# Editing an antibody Fv against an HPt domain-containing protein

Our target is an HPt domain-containing protein from Hyphomicrobiales incertae sedis.

Target sequence: MLVAQRIESSAFDRPLDLVHLSRQTLGDRHLEREVLSIFRSQARKVLFQLEALTDPSNRLEIAHALNGSAKGVGAWRVATAAEALENAARTGAPVGEPLAVLAECISEVVGEIEDLLTEA

Starting Fv, with heavy (HC) and light (LC) chains each numbered sequentially: VH: QVQLKQSGPGLVQPGGSLSITCTVSGFKLRHYLIHWVRQSPGKGLEWLGVIDDNGNTHYNTPFTSRLSINKDNSKSQVFFKMNSLQSNDTAIYYCARSLLHPHSGFDYWGQGTLVTVSA VL: DIQMTQSPVILSVSPGERVSFSCRASQSVSIRLHWYQQRTNGSPRLLIKYADALDSGIPSRFSGSGSGTDFTLSINSVESEDIADYYCQQTSDDQLTFGAGTKLELK

In silico complex, binder last:
Amino acid sequence: MLVAQRIESSAFDRPLDLVHLSRQTLGDRHLEREVLSIFRSQARKVLFQLEALTDPSNRLEIAHALNGSAKGVGAWRVATAAEALENAARTGAPVGEPLAVLAECISEVVGEIEDLLTEA
Amino acid sequence: QVQLKQSGPGLVQPGGSLSITCTVSGFKLRHYLIHWVRQSPGKGLEWLGVIDDNGNTHYNTPFTSRLSINKDNSKSQVFFKMNSLQSNDTAIYYCARSLLHPHSGFDYWGQGTLVTVSA
Amino acid sequence: DIQMTQSPVILSVSPGERVSFSCRASQSVSIRLHWYQQRTNGSPRLLIKYADALDSGIPSRFSGSGSGTDFTLSINSVESEDIADYYCQQTSDDQLTFGAGTKLELK
Repeated sequence: MLVAQRIESSAFDRPLDLVHLSRQTLGDRHLEREVLSIFRSQARKVLFQLEALTDPSNRLEIAHALNGSAKGVGAWRVATAAEALENAARTGAPVGEPLAVLAECISEVVGEIEDLLTEA
Repeated sequence: QVQLKQSGPGLVQPGGSLSITCTVSGFKLRHYLIHWVRQSPGKGLEWLGVIDDNGNTHYNTPFTSRLSINKDNSKSQVFFKMNSLQSNDTAIYYCARSLLHPHSGFDYWGQGTLVTVSA
Repeated sequence: DIQMTQSPVILSVSPGERVSFSCRASQSVSIRLHWYQQRTNGSPRLLIKYADALDSGIPSRFSGSGSGTDFTLSINSVESEDIADYYCQQTSDDQLTFGAGTKLELK
């Protein structure tokens, strides 16, 4: 019998890649908390903007910026969802599905960040 | 498994108060919004209010003076209270979950609590 | 408040038929429009979110479309388990509202 190879949590299995974040901030916990607080606020604001926009060019620009910020903090699922929204905006495809996925990913990472910032 | 379980049915006299407890499991209460909705033959589905991750509330305007929603994150419980009930408040009352994002739909619902207001 | 108008009130169909449900908003809600199914004695069940995205576990025979004020839910081949009431909901403003519903029944 093949021993079931446990698939270790990958960077994409969690809302936030804390190893990546620690590397990007050189282990500075104060800076990590500050970066996470800024990203949480940005992600909430950007999601509201993306839902209201109808102009593909503006939607693409905002989704692209979120994609970059998400990669910076290690929110890989948010980055992937933002990229899908970029592609839909670029090709004129329906945006409801990628926007729904993005909302879920943002909600997950915001909840994780709230937990991290509330606990010592 | 995500679940929202509501306290059982209520019989309320006119002018009385209604209290319903929604107990959640399978998710952290502070990561989601909890909404309250009622359903009656006369008005259909009617949104009543929401409590957010921080305990802040927002109510449907005509209910603001008689509705109170509170929660206890550590007990995974949301508390719904409505005062001054009259016969047209007879309905099935639901708690329902949404993402922290206020524009999302309600992905999980409680089983409902039938509330009857009788003279 | 944003009024949500659903039509028709009742749809009578045979199994295997395609059916469409209409939902109209009194002002633009962009894509902040969600669809629910409610079977007899059941709680509402989220079917479609953000106008066109299927919720997890929803059969692919369901689809949604629209933006702004006019929205459509479709079932491309009705099954007996689809007999239910269907509601649209807008979440665009701070006063959330539902349509009055459309009942789907078998002929």

Every structure and binding change we discuss is predicted by a model, not measured.

## HC N56→D and LC I31→L

The predicted outcome of HC N56→D with LC I31→L is a gain in binding. HC position 56, in CDR-H2, makes no lasting contact with either side chain. LC position 31, in CDR-L1, rests against target L99 before and after. What's new is that LC Y50 also reaches that leucine. The hydrophobic fit may be snugger, but we can't credit either edit alone. This variant becomes our template, the design that further edits build on.

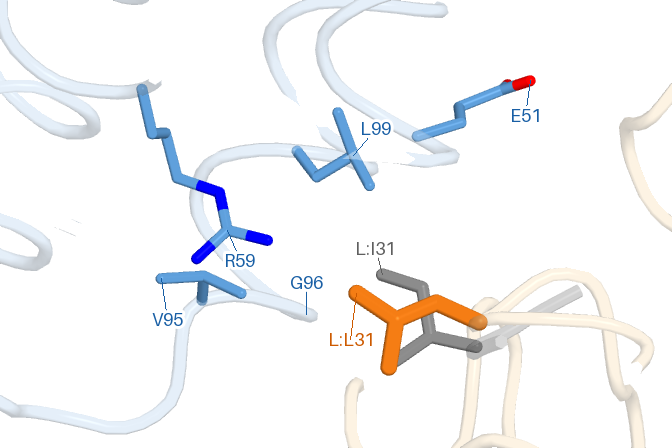
LC I31→L near target V95, G96 and L99, with the old side chain gray, the new one orange and the target's residues blue. The close-ups each come from a single predicted structure, whose polar contacts are dashed; some don't hold up in repeat predictions, and the text doesn't count them.

## HC S104→T and LC D52→S

With HC S104→T and LC D52→S, the binder is predicted to hold the target more firmly. In CDR-H3, the threonine grazes target A103, where the serine had no stable partner. In CDR-L2, LC D52 lies against target G96 and hydrogen-bonds to the backbone of target E97, while its replacement only brushes them. Meanwhile, the HC H101 backbone gains a hydrogen bond to target S107, and HC L99 leaves target A103.

Why might a lighter touch help? Perhaps removing a negative charge beside target E97 eases repulsion, though the edits aren't tested separately. We keep both.

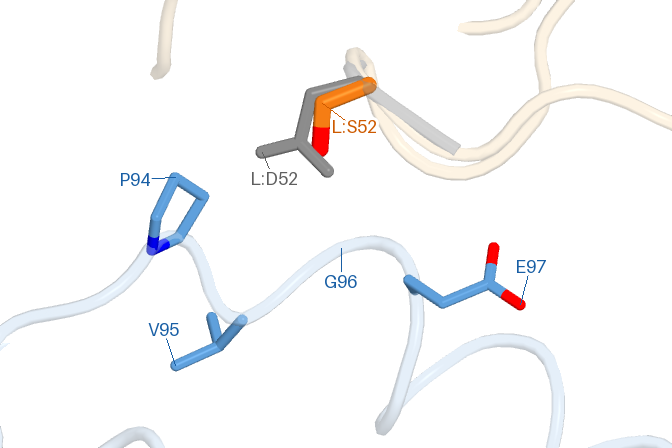
LC D52→S beside target P94, V95, G96 and E97.

## HC L100→N

With HC L100→N in place, predicted binding rises. The leucine, in CDR-H3, leans on target V110. The asparagine instead settles against target S107 and hydrogen-bonds to its backbone and side chain, which suggests that a small amide suits this polar spot. Elsewhere, HC L99 regains target A103, LC S30 meets target A52, and LC R32 presses against target F48. The edit joins the template.

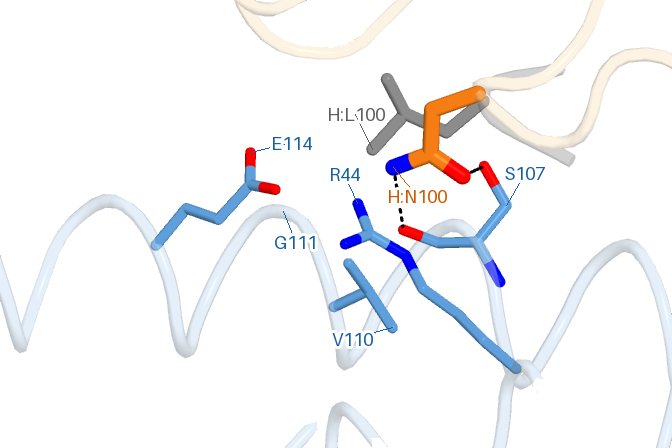
HC L100→N with target R44, S107, V110, G111 and E114.

## HC T104→G and LC Y50→L

With HC T104→G and LC Y50→L in place, the modelled binder appears to fall far short of the template. Glycine gives up only a faint touch on target A103, although it may also loosen CDR-H3. In CDR-L2, leucine keeps target L99 and A100 but loses target A103 and E51, including the tyrosine's hydrogen bond to that glutamate. The missing ring and hydroxyl are plausible causes, but we can't rule out the glycine. Neither edit stays.

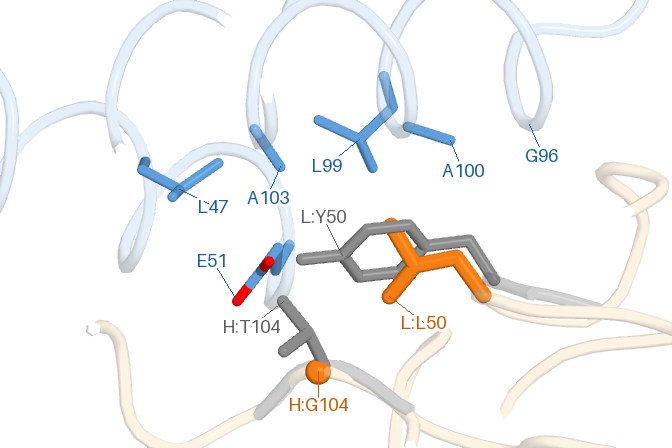
LC Y50→L and HC T104→G among target E51, L99, A100 and A103.

## HC H31→S

The computed outcome of HC H31→S is a large loss of binding. This CDR-H1 histidine lies across target G111 and D115, hydrogen-bonding to the glycine's backbone and to the aspartate. Serine just skims target G111. A glycine leaves a helix's backbone exposed, and serine is probably too short to cover that space and reach the acid beyond. We keep the histidine.

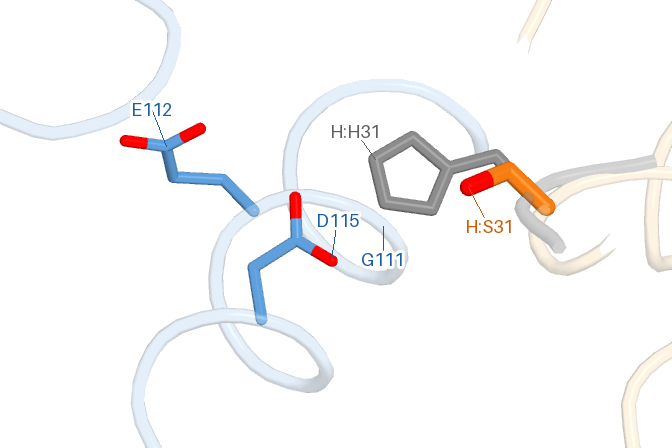
HC H31→S facing target G111, E112 and D115.

## HC L99→F and LC R32→V

With HC L99→F and LC R32→V, the binder is expected to grip the target more firmly. In CDR-H3, phenylalanine keeps the leucine's contacts with target E104 and S107 and trades target A103 for E108. In CDR-L1, valine gives up everything the arginine does: a salt bridge to target E51, a hydrogen bond to the backbone of target F48, and close contact with both.

But notice what CDR-H3 does. HC P102 now meets target F48, and HC H103 hydrogen-bonds to target E51, which may compensate. LC Y50 also gains target G96, while LC S30 loses target A52. The gain belongs to the pair, and both edits go forward.

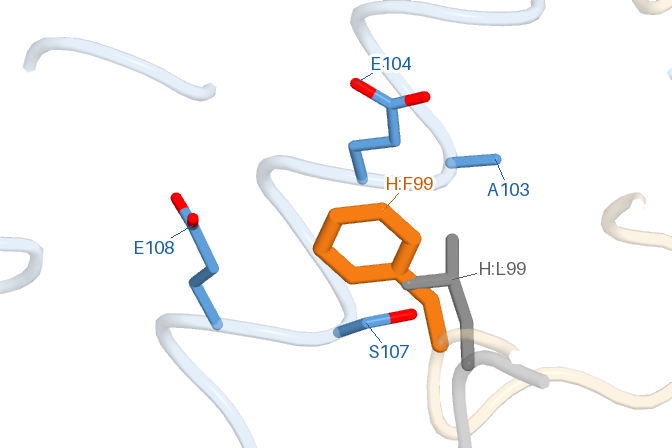
HC L99→F along target A103, E104, S107 and E108.

## HC H101→Q

With HC H101→Q in place, predicted binding falls sharply. This CDR-H3 histidine nestles against target L47, F48 and E51 and hydrogen-bonds to the glutamate. Glutamine keeps only target L47 and picks up target S107, while HC F99 slips off target E108. Glutamine can form hydrogen bonds too, so the ring's shape probably matters here. The template stands.

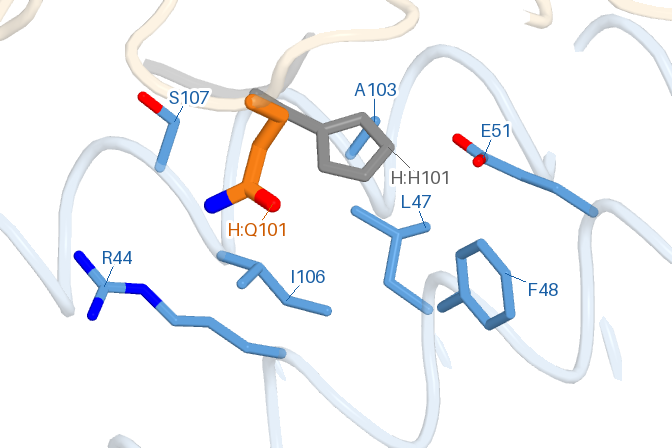
HC H101→Q among target L47, F48, E51 and S107.

## HC F99→Y and LC L31→P

With HC F99→Y and LC L31→P in place, the binder is predicted to underperform the template by a wide margin. Tyrosine keeps target E104 and S107 but loses target E108. Proline sits against target L99, which the leucine now only brushes, and LC V32 reaches target E51.

Elsewhere, HC P102 leaves target F48, and HC H103 loses its hydrogen bond to target E51. HC D53 does escape the like charge of target E114, evidently without making up the difference. Either the added hydroxyl or proline's constrained backbone could be shifting the loops. We take neither edit.

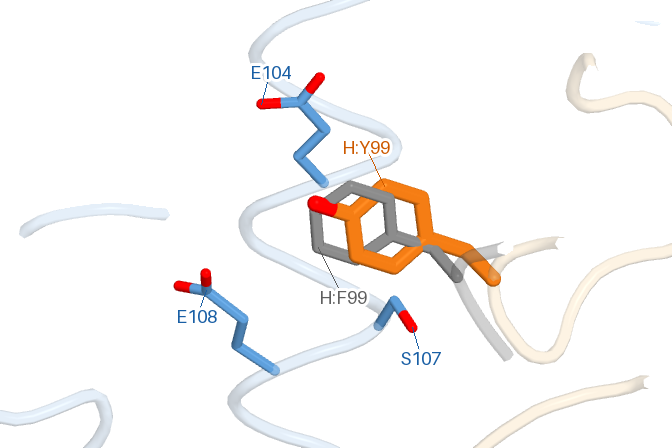
HC F99→Y beside target E104, S107 and E108.

## HC H103→M and LC S30→L

The modelled outcome of HC H103→M with LC S30→L is a large loss of binding. In CDR-H3, methionine still touches target F48 and E51 but lacks the histidine's hydrogen bond to the glutamate. In CDR-L1, leucine swaps the serine's hydrogen bond to the target E51 backbone for contact with target A52. HC F99 also loses target E108. Both edits strip polar partners from the same glutamate, which likely explains the cost, and both are dropped.

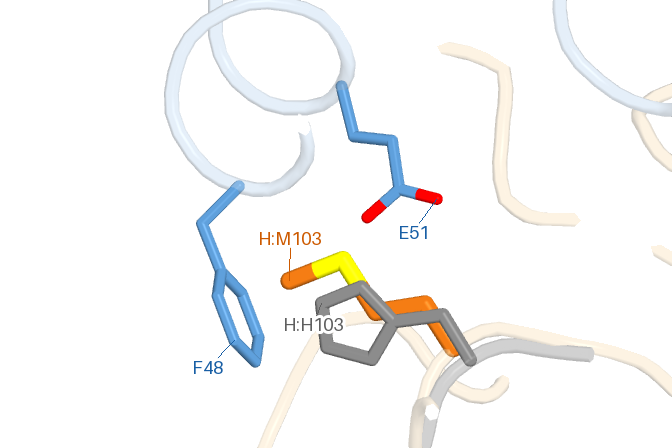
HC H103→M next to target F48 and E51.

## HC R30→H

With HC R30→H, the binder is predicted to hold the target about as firmly. In CDR-H1, the arginine's salt bridge to target D115 becomes a hydrogen bond from histidine. A polar partner seems sufficient, perhaps because HC K28 already pairs with that charge. The template keeps its arginine.

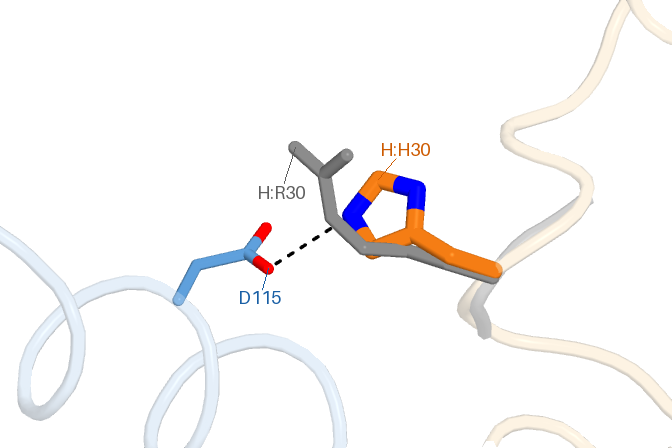
HC R30→H facing target D115.

## HC F99→W

With HC F99→W in place, computed binding stays about level. Tryptophan covers target E104, S107 and E108, just as phenylalanine does, and HC D53 is no longer close to target E114. So there seems to be room for a larger ring, which makes bulk alone an unlikely explanation for the tyrosine variant's result. We stay with phenylalanine.

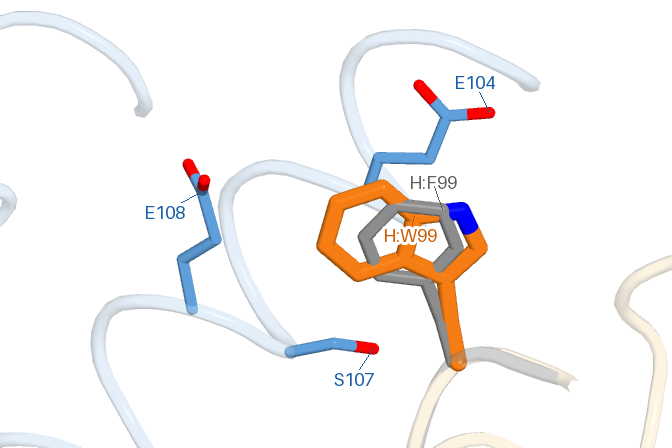
HC F99→W along target E104, S107 and E108.

## LC L31→I and LC S52→N

With LC L31→I and LC S52→N in place, the modelled binder appears to match the template. Both template residues make only glancing contacts. The restored isoleucine fits against target V95 and L99, and the asparagine hydrogen-bonds to the backbone of target E97. Those closer contacts don't explain a level result. The template is unchanged.

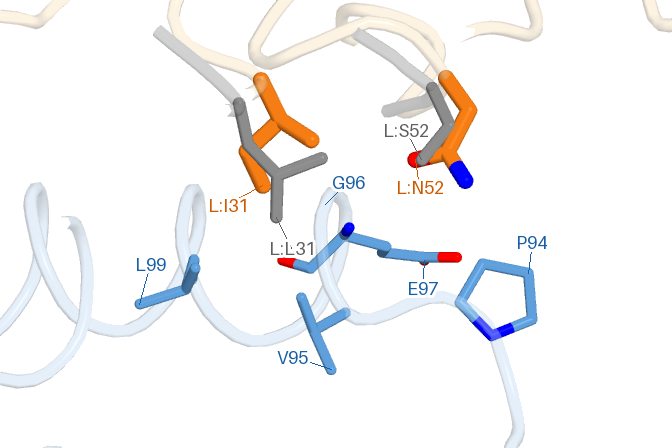
LC L31→I and LC S52→N around target V95, G96, E97 and L99.

## HC H31→Y and LC Y50→M

The predicted outcome of HC H31→Y with LC Y50→M is a large loss of binding. The model can't place this variant reliably, so we have no new contacts to read. We do know what is removed: the histidine bonded to target G111 and D115, and the tyrosine that bonds to target E51 and spans target G96, L99, A100 and A103. Disturbing both sites may leave too little to anchor the binder. We keep neither edit.

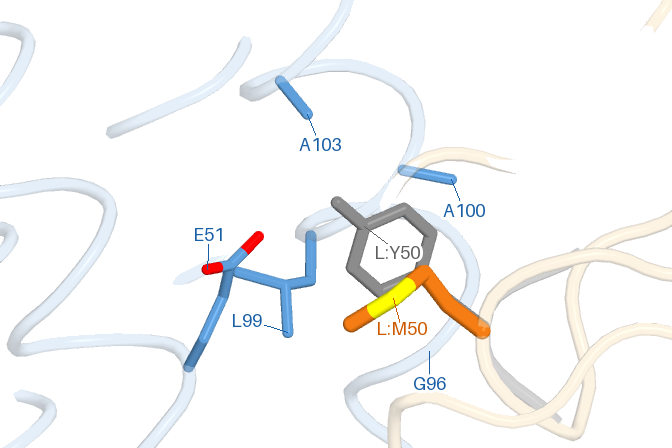
LC Y50→M, with the variant overlaid on the template's pose, near target E51, G96, L99, A100 and A103.

## LC S52→T

With LC S52→T, the binder is expected to hold on about as firmly. Serine lightly brushes target P94, G96 and E97, and threonine brushes just G96 and E97 of that set. An extra methyl group seems to matter little at this edge, and the serine stays.

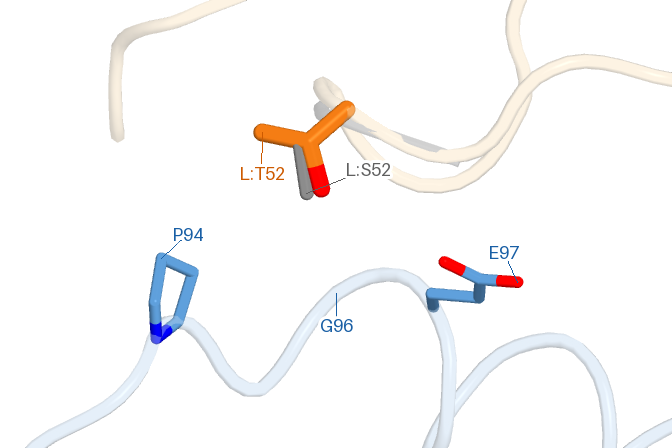
LC S52→T beside target P94, G96 and E97.

## The edits together, and what this target wants

Our best design is the template formed by HC L99→F and LC R32→V, which also carries HC N56→D, HC L100→N, HC S104→T, LC I31→L and LC D52→S. It is predicted to bind far better than the starting Fv, and its interface is modelled with confidence.

Final sequence: VH: QVQLKQSGPGLVQPGGSLSITCTVSGFKLRHYLIHWVRQSPGKGLEWLGVIDDNGDTHYNTPFTSRLSINKDNSKSQVFFKMNSLQSNDTAIYYCARSFNHPHTGFDYWGQGTLVTVSA VL: DIQMTQSPVILSVSPGERVSFSCRASQSVSLVLHWYQQRTNGSPRLLIKYASALDSGIPSRFSGSGSGTDFTLSINSVESEDIADYYCQQTSDDQLTFGAGTKLELK

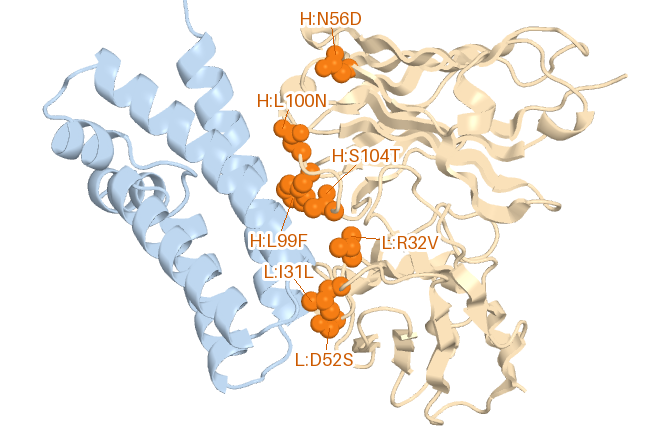
The whole final complex, with the target pale blue, the binder pale orange and side chains that differ from the start as orange spheres.

So what do the predictions favor? Above all, rings that both fit closely and hydrogen-bond. HC H101, HC H103 and LC Y50 surround target E51 and cover its nonpolar neighbors, while LC S30 bonds to its backbone. HC H31 does a similar job at target G111 and D115, supported by HC K28 and either arginine or histidine at HC position 30.

Along target E104 to E108, they favor phenylalanine or tryptophan at HC position 99, and asparagine over leucine at HC position 100. Salt bridges from HC D53 to target R44 and from LC K49 to target E104 remain in the final design, though no edit tests them. At the edge, LC position 52 accepts small, neutral polar residues.

What the predictions argue against is trading those hydrogen-bonding rings for shorter or more flexible side chains, or combining HC Y99 with LC P31. They also caution against judging an edit by its own contacts: the LC R32 salt bridge disappears in a variant predicted to bind better, where CDR-H3 takes up the same patch.